# Side-chain changes at the helical face of a Streptomyces integrase

## Sequences and site

The target was an integrase from Streptomyces, and the sequence used may cover only one domain of it. The binder was a 68-residue minibinder.

Target sequence: MSPGERSERTRNGYAKDWAVWSAFCAETGLPLSAVTSSSLVRFVEWLWTQPGWTDGTRTAPSTIDRRLAGTVVTARTEHGVTVERNVARDARRRLRQLVEQMEDSAETRGRGPWPW

Starting binder sequence: NEEIEKALSDFIVFSIFILKRILRVLRRNGGSSGEARRRIRRYLRVFYDYFQFVLKRLIEILARERRQ

Backbone model:
Amino acid sequence: MSPGERSERTRNGYAKDWAVWSAFCAETGLPLSAVTSSSLVRFVEWLWTQPGWTDGTRTAPSTIDRRLAGTVVTARTEHGVTVERNVARDARRRLRQLVEQMEDSAETRGRGPWPW
Amino acid sequence: NEEIEKALSDFIVFSIFILKRILRVLRRNGGSSGEARRRIRRYLRVFYDYFQFVLKRLIEILARERRQ
């Protein structure tokens, strides 16, 4: 894949990420510039519990991770927002916790003996 | 053109997502509070901004195809 194509695809993906962030801000009343550690944690929790971009489907953890990256990069590069270094660290930790909780719940229910 | 189809598909999906959010605000608040109106305006701005991005993207794709 050429550098130009990768850059264009990345920017298109970031635009989708920013649109989802903007919807979160519209729902919660946060200004678009409120890209902080705590707001990003809330964003992860919102994404985890909401239907994703596609109605009726859950947002995959890898998509949530991309939403975090796209929001931070877009805020910094397109909107001139001062975004702290490692601002998404707590949000990514929260995402890992949610994934682990989901995996623990699946493991507890067990693979169980399948009759077939 | 796969790029055009994907851009339009993403836009349609996002539009439905936003409309469902607006409907939820109208149902929960009865649609008449100042808070509800402000939230709806925010959703409409979100929709408008993404729509503009999609239009710009489509124009760029079509311009690139004409050069070929």

The structures described here were modelled, and every change in binding is a computed prediction; nothing was observed in an experiment.

The target's site was mostly helical. One stretch ran from E8 through N12, K16, A19 and A23 to E27, with W46 and R67 on other helices, and a loop contributed Q50, P51, G52 and W53. It therefore offered small nonpolar residues, two tryptophans, and charges of both signs: K16 and R67 positive, E8 and E27 negative.

The binder met this surface with two helices. In the starting model, helix 1 placed D10 against K16, V13 and F14 near W53, and R21 and R24 beside E27. Helix 2 laid Y43, V46, Y50 and F53 along the target's alanine-rich helix. Each mutant below is compared with the parent, the best design up to that point.

## The W53 loop and the A26 edge

The first mutant combined V13E on helix 1 with Y43L on helix 2. V13 had rested against the target's W53, while Y43 had covered A26 and E27 and hydrogen-bonded to E27. Together the changes were predicted to boost binding, and the mutant became the parent. E13 stayed against W53, and L43 now covered A23 and A26. Leucine's nonpolar side chain probably suited the two alanines, although the pair of changes cannot be separated.

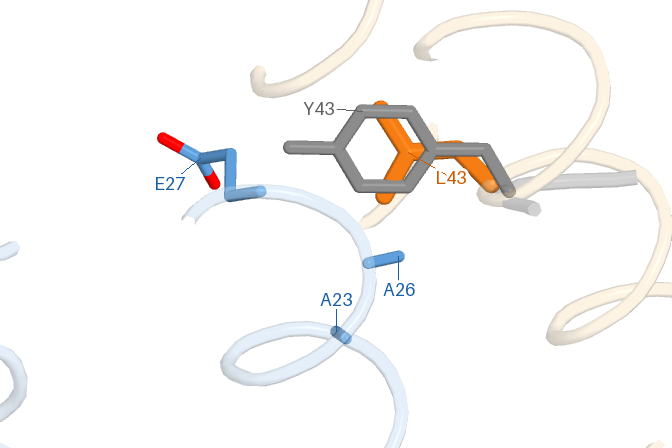
Close-up of Y43L, with the old side chain in gray, the new one in orange and target residues A23, A26 and E27 in blue. Throughout, dashed lines are the polar contacts of just the one model drawn; a bond that most other predictions lack is treated as absent in the text.

The next mutant carried F14I alone. F14 sat on helix 1 against the target's A19 and V20. This change, too, was predicted to strengthen binding, and it was carried forward. I14 packed against K16 instead, E13 formed a salt bridge with R67, and L43 extended to E27, while V46 let go of A23. The smaller isoleucine may simply have fitted this crowded surface more easily than the bulky aromatic ring.

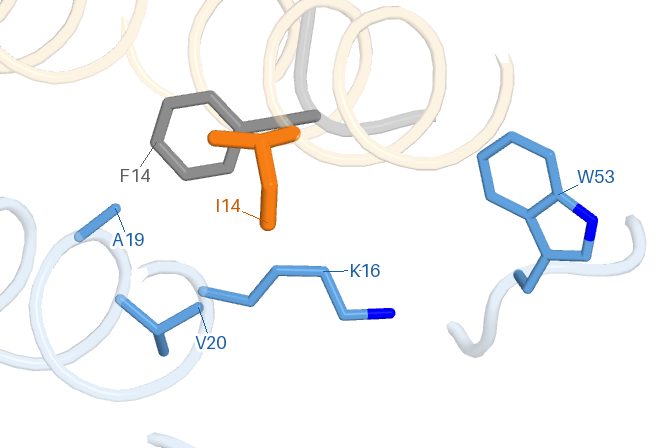
Close-up of F14I near target residues K16, A19, V20 and W53.

Four changes followed in one mutant: E13L, I14L, K20R and V46S. In the parent, E13 formed salt bridges with K16 and R67 and packed against W53, I14 lay on K16, K20 only grazed G52 and D55, and V46 covered A19 and S22. The combination was predicted to weaken binding severely, so the parent stayed. The model gave no reliable placement of the mutant on the target, which leaves no new contacts to compare. Serine is a less suitable cover for A19 than valine, but that may be only part of the cause.

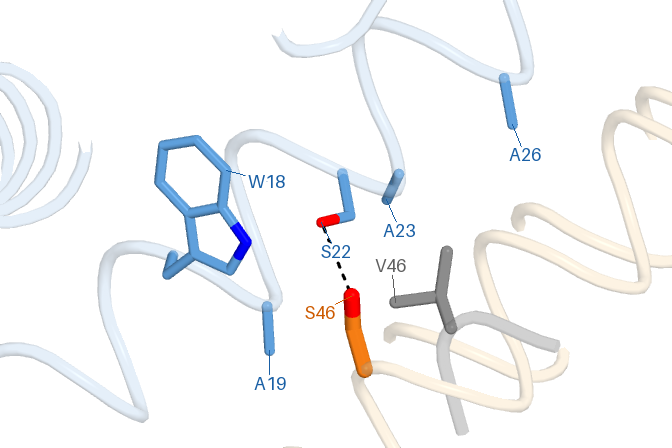
Close-up of V46S near target residues W18, A19, S22, A23 and A26.

## The N12 end and the neighboring helix

K6R and F53A were then tested together. K6 sat near K16, a like charge, and F53 on helix 2 packed against N12 and A15. The mutant was predicted to diminish binding and was set aside. Neither new residue kept a lasting contact with the target, and V46 shifted from A19 to A23. Alanine is probably too small to replace the phenylalanine's cover over N12 and A15, though K6R may also have contributed.

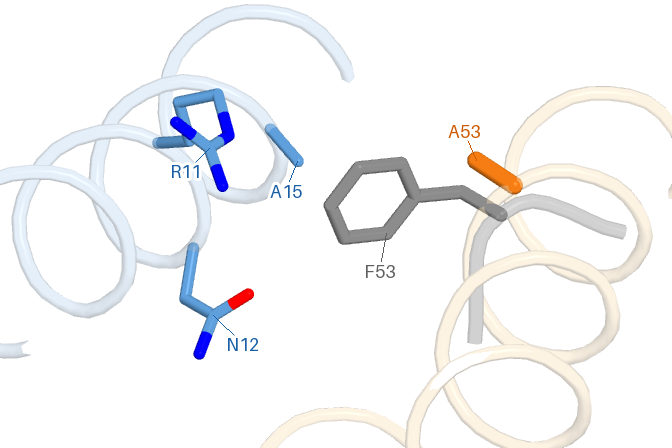
Close-up of F53A near target residues R11, N12 and A15.

Another pair joined E13D to R42H. E13 held K16 and R67 by charge and touched W53; R42, on helix 2, packed on A26 and hydrogen-bonded to its backbone. Binding was predicted to fall sharply, and the parent was retained. D13 had no stable target contact, H42 kept the packing on A26 but not the hydrogen bond, and L43 lost E27. Aspartate has the same charge as glutamate on a shorter side chain, so it may have fallen short, but the effect of R42H cannot be separated from it.

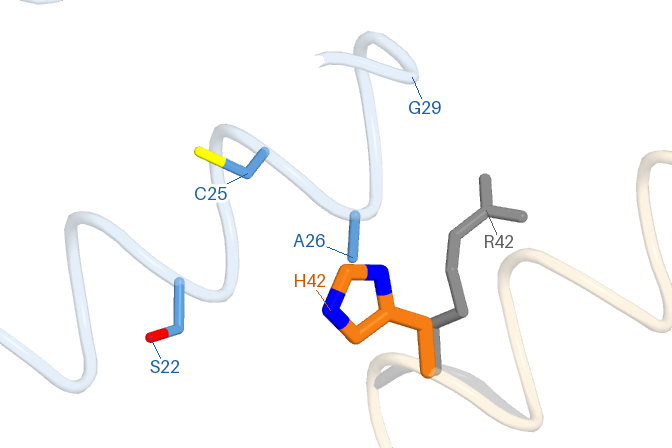
Close-up of R42H near target residues S22, C25, A26 and G29.

A7L enlarged a helix 1 residue that had no consistent contact with the target. Predicted binding was essentially unchanged, and the parent was kept. L7 only brushed N12, while R57 gained packing on E8 and a hydrogen bond to N12. The added bulk apparently found little nonpolar surface to cover.

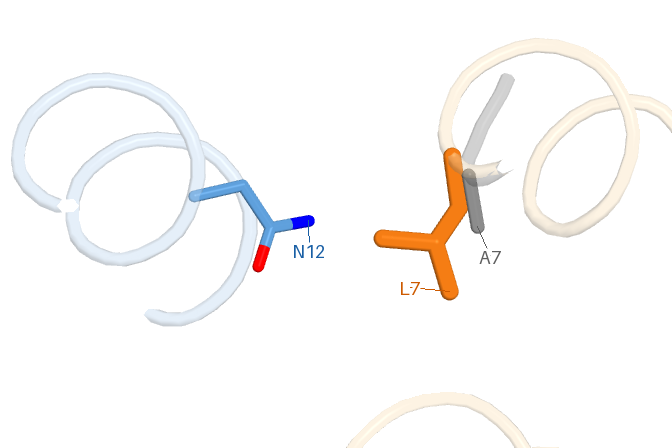
Close-up of A7L near target residue N12.

L43I altered the shape of a side chain that covered A23, A26 and E27, while leaving it nonpolar. It was predicted to weaken binding greatly and was not adopted. I43 touched only A26. Farther away, E13 lost its salt bridges with K16 and R67, and R21 lost its packing on Q50. Isoleucine branches closer to the backbone than leucine does, and that shape probably matched this spot less well.

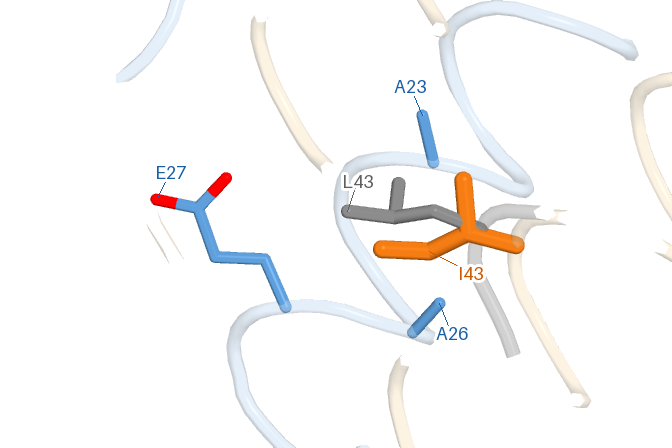
Close-up of L43I near target residues A23, A26 and E27.

## The charged flanks at R67 and E27

One mutant brought together E13Y, K20I, R21Q and R39Y. E13 paired with K16 and R67 and packed on W53, and K20 grazed G52 and D55. R21 packed on E27, W46 and Q50, with a salt bridge to E27 and a hydrogen bond to Q50. R39 hydrogen-bonded to the backbone of E27. The set was predicted to diminish binding severely, leaving the parent in place.

Y13 kept W53 and hydrogen-bonded to R67, I20 had no steady contact, Q21 kept only its hydrogen bond to Q50, and Y39 packed on A26 and E27 and hydrogen-bonded to E27. Elsewhere, I14 reached A19, F17 reached A23 and R24 hydrogen-bonded to Q50, while L43 left E27. The loss of charge pairing with K16, R67 and E27 is a plausible cause, but the four changes cannot be told apart.

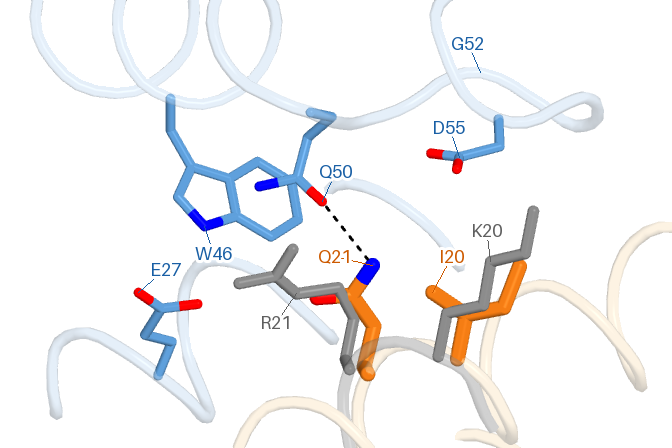
Close-up of R21Q and K20I near target residues E27, W46, Q50, G52 and D55.

E13N then changed position 13 alone, replacing the glutamate that paired with K16 and R67 and lay against W53. It was predicted to weaken binding, and the parent did not change. N13 still packed on W53, but both salt bridges were gone. Asparagine is polar yet uncharged, so it probably gave up the charge pairing without offering W53 a more nonpolar partner.

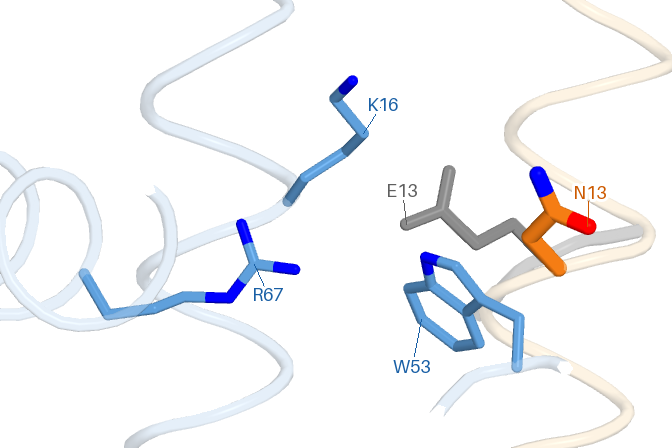
Close-up of E13N near target residues K16, W53 and R67.

R42Y replaced the arginine that packed on A26 and hydrogen-bonded to its backbone. The prediction was a large loss of binding, and the change was dropped. Y42 still packed on A26 without the hydrogen bond, while K20 gained a salt bridge with D55. The missing polar contact is the likeliest reason, since the packing survived.

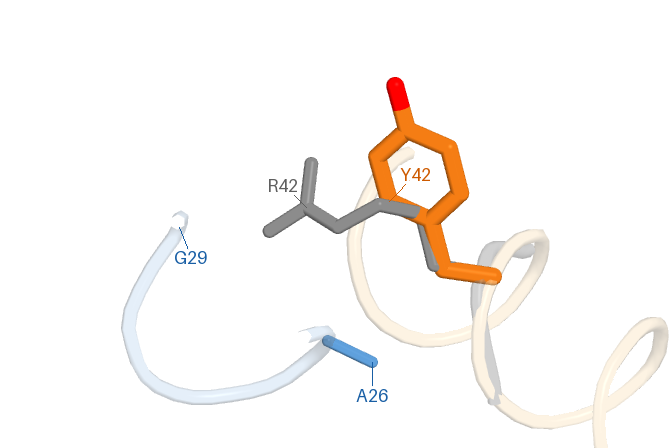
Close-up of R42Y near target residues A26 and G29.

## The V20 and W46 surface

I14V, I16L, F17L and Y50R came next as a group. I14 packed on K16, I16 on W53, F17 on V20 and W46, and Y50 on A15, K16 and A19. Binding was predicted to drop substantially, so the parent carried on.

V14 and L17 kept their predecessors' contacts, but L16 lost W53 and R50 merely skimmed the three residues Y50 had covered. E13 also came off W53. K20 and R21 moved onto P51, and R21 exchanged its contacts with Q50 for a hydrogen bond to the backbone of T49. Putting a positive arginine beside the positive K16 was probably unfavorable, although three other changes accompanied it.

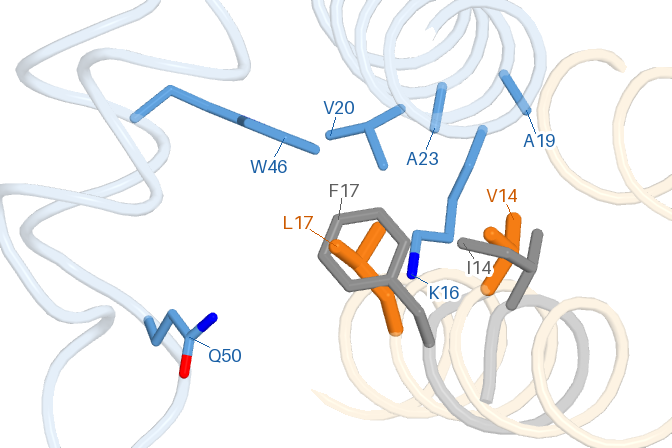
Close-up of F17L and I14V near target residues K16, A19, V20, A23, W46 and Q50.

Another group contained F17L, K20R, I22M and R39I. F17 packed on V20 and W46, K20 skirted G52 and D55, I22 had no steady contact, and R39 hydrogen-bonded to the backbone of E27. This mutant was predicted to boost binding, and all four changes passed into the new parent.

L17 kept V20 but not W46, R20 packed on P51, M22 remained without a steady contact, and I39 lightly touched A26 and E27. I12 gained W53, V46 gained A23 and R28 formed a salt bridge with E27, while R21 and L43 lost their packing on E27. The wider contact with the loop and the new charge pair may have helped, but no single change can be credited.

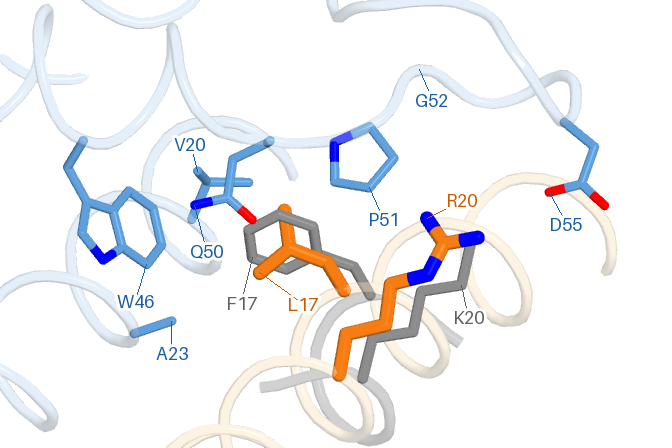
Close-up of F17L and K20R near target residues V20, A23, W46, Q50, P51, G52 and D55.

## K16 and the N12 end

I14E exchanged a nonpolar residue packed on K16 for an acidic one. It was predicted to diminish binding severely, and the parent was kept. The model found no dependable placement for this mutant, so the contacts do not explain the result. An opposite charge near K16 was evidently not enough, perhaps because this position favors a nonpolar side chain.

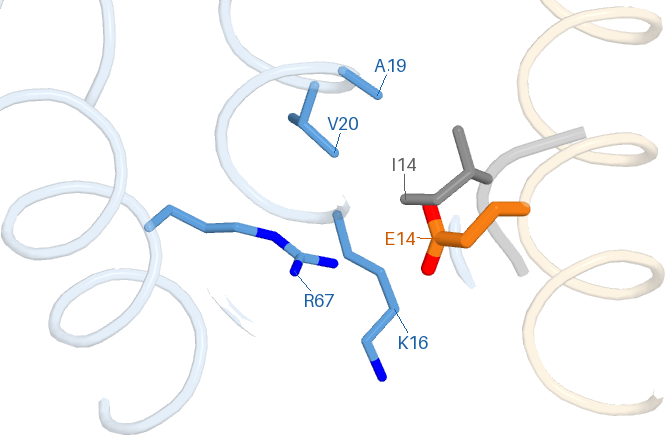
Close-up of I14E near target residues K16, A19, V20 and R67.

I39H and F53Y were paired. I39 lightly touched A26 and E27, and F53 packed on N12 and A15. The pair was predicted to weaken binding and went no further. H39 kept the same light contacts, and Y53 kept its packing and added a hydrogen bond to N12. However, R21 lost its packing on Q50 and R28 its salt bridge with E27. That lost charge pair may have outweighed the gain at N12, though neither change was tested alone.

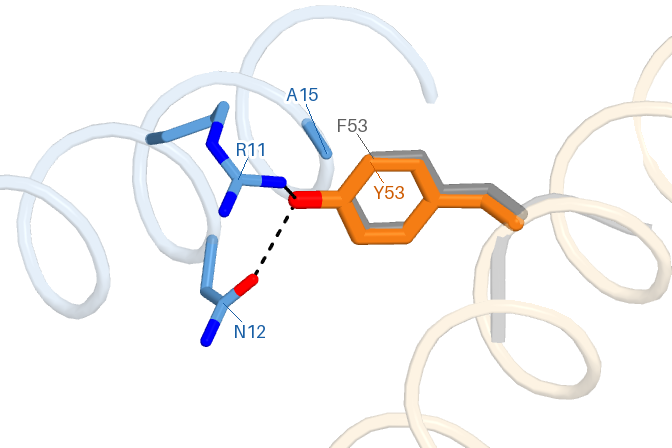
Close-up of F53Y near target residues R11, N12 and A15.

## The positive patch at K16 and R67

K6E and E13I moved a negative charge from one helix 1 position to another. K6 had faced the like-charged K16, while E13 paired with K16 and R67 and packed on W53. Predicted binding stayed about level, and the parent was unchanged. E6 formed a salt bridge with the target's R9, and I13 kept only W53. The new charge pair may have offset those that were lost.

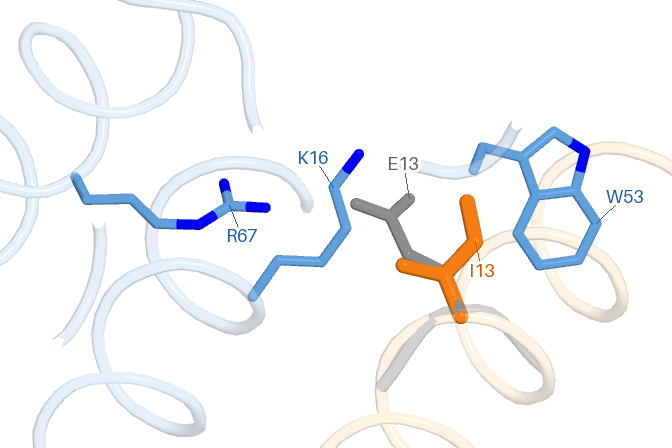
Close-up of E13I near target residues K16, W53 and R67.

D10P and E13L removed two acids from the same helix. D10 packed on K16 and formed a salt bridge with it, and E13 paired with K16 and R67 while resting on W53. The mutant was predicted to weaken binding greatly and was not carried forward. P10 hardly met K16, and L13 kept only W53. K6 moved away from K16, and R57 traded N12 for packing and a salt bridge with E8. Proline often disrupts helices and cannot pair with K16, a likely handicap, though E13L may have added to it.

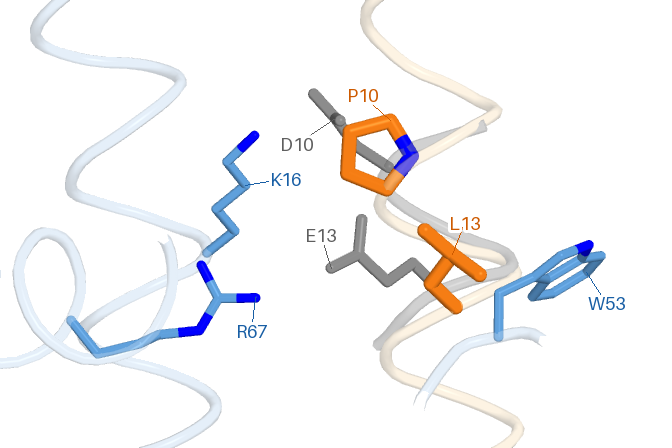
Close-up of E13L and D10P near target residues K16, W53 and R67.

## The E27, W46 and Q50 corner

R21L replaced an arginine that formed a salt bridge with E27, packed on W46 and Q50, and hydrogen-bonded to Q50. Binding was predicted to remain about the same, so the parent stood. L21 packed only on W46, but R24 formed a salt bridge with E27, E13 packed on K16 and I14 reached A19. R24 probably compensated for the lost charge pair.

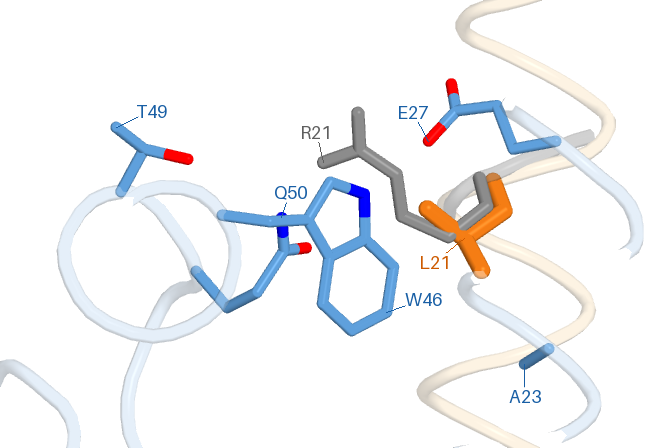
Close-up of R21L near target residues A23, E27, W46, T49 and Q50.

## The final design

The overall best was the mutant that introduced F17L, K20R, I22M and R39I, which also carried V13E, Y43L and F14I. It was predicted to bind far more strongly than the starting design.

Final binder sequence: NEEIEKALSDFIEISILILRRMLRVLRRNGGSSGEARRIIRRLLRVFYDYFQFVLKRLIEILARERRQ

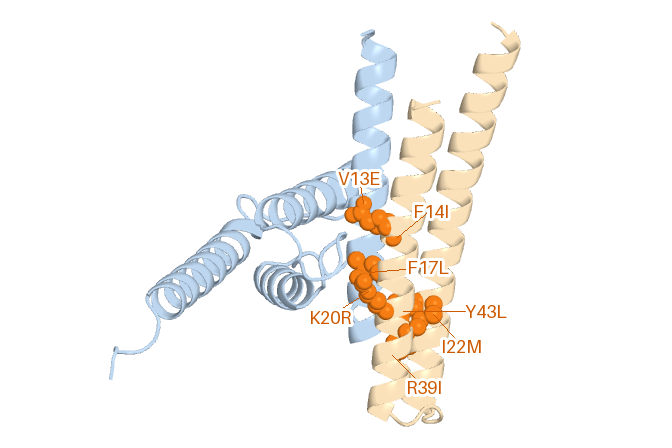
The whole final complex, with the target in pale blue, the binder in pale orange and the side chains that differ from the start as orange spheres.

## What this target wants from a binder

The predictions favor nonpolar side chains of the right shape along the target's alanine-rich helix. Position 43 carried much of this: leucine was favored there, and isoleucine alone was costly. Isoleucine at 14 was favored over phenylalanine and, by a wide margin, over glutamate. Phenylalanine at 53, tyrosine at 50 and valine at 46 look worth keeping, but their replacements were tested only alongside other changes.

Near K16 and R67, acidic residues at 10 and 13 suit the positive patch. Glutamate at 13 was better than asparagine, yet isoleucine there was tolerated when K6E supplied an acid nearby, so the charge can perhaps be moved. Proline at 10 is best avoided, with the caution that it was tested only together with E13L.

On the other flank, arginine at 42 appears important for its hydrogen bond to the backbone of A26, and tyrosine was a poor substitute. E27 favors a positive partner, but the exact position seems flexible: leucine at 21 was tolerated when R24 took over the pairing. Leucine at 17 and arginine at 20 each appeared in both a favored and a disfavored combination, so their own effects remain open. Position 7 gained nothing from added bulk.

The general lesson is to match nonpolar shape over the alanines, place acids by K16 and R67, place arginines by A26 and E27, and avoid putting charge where a nonpolar side chain already fits.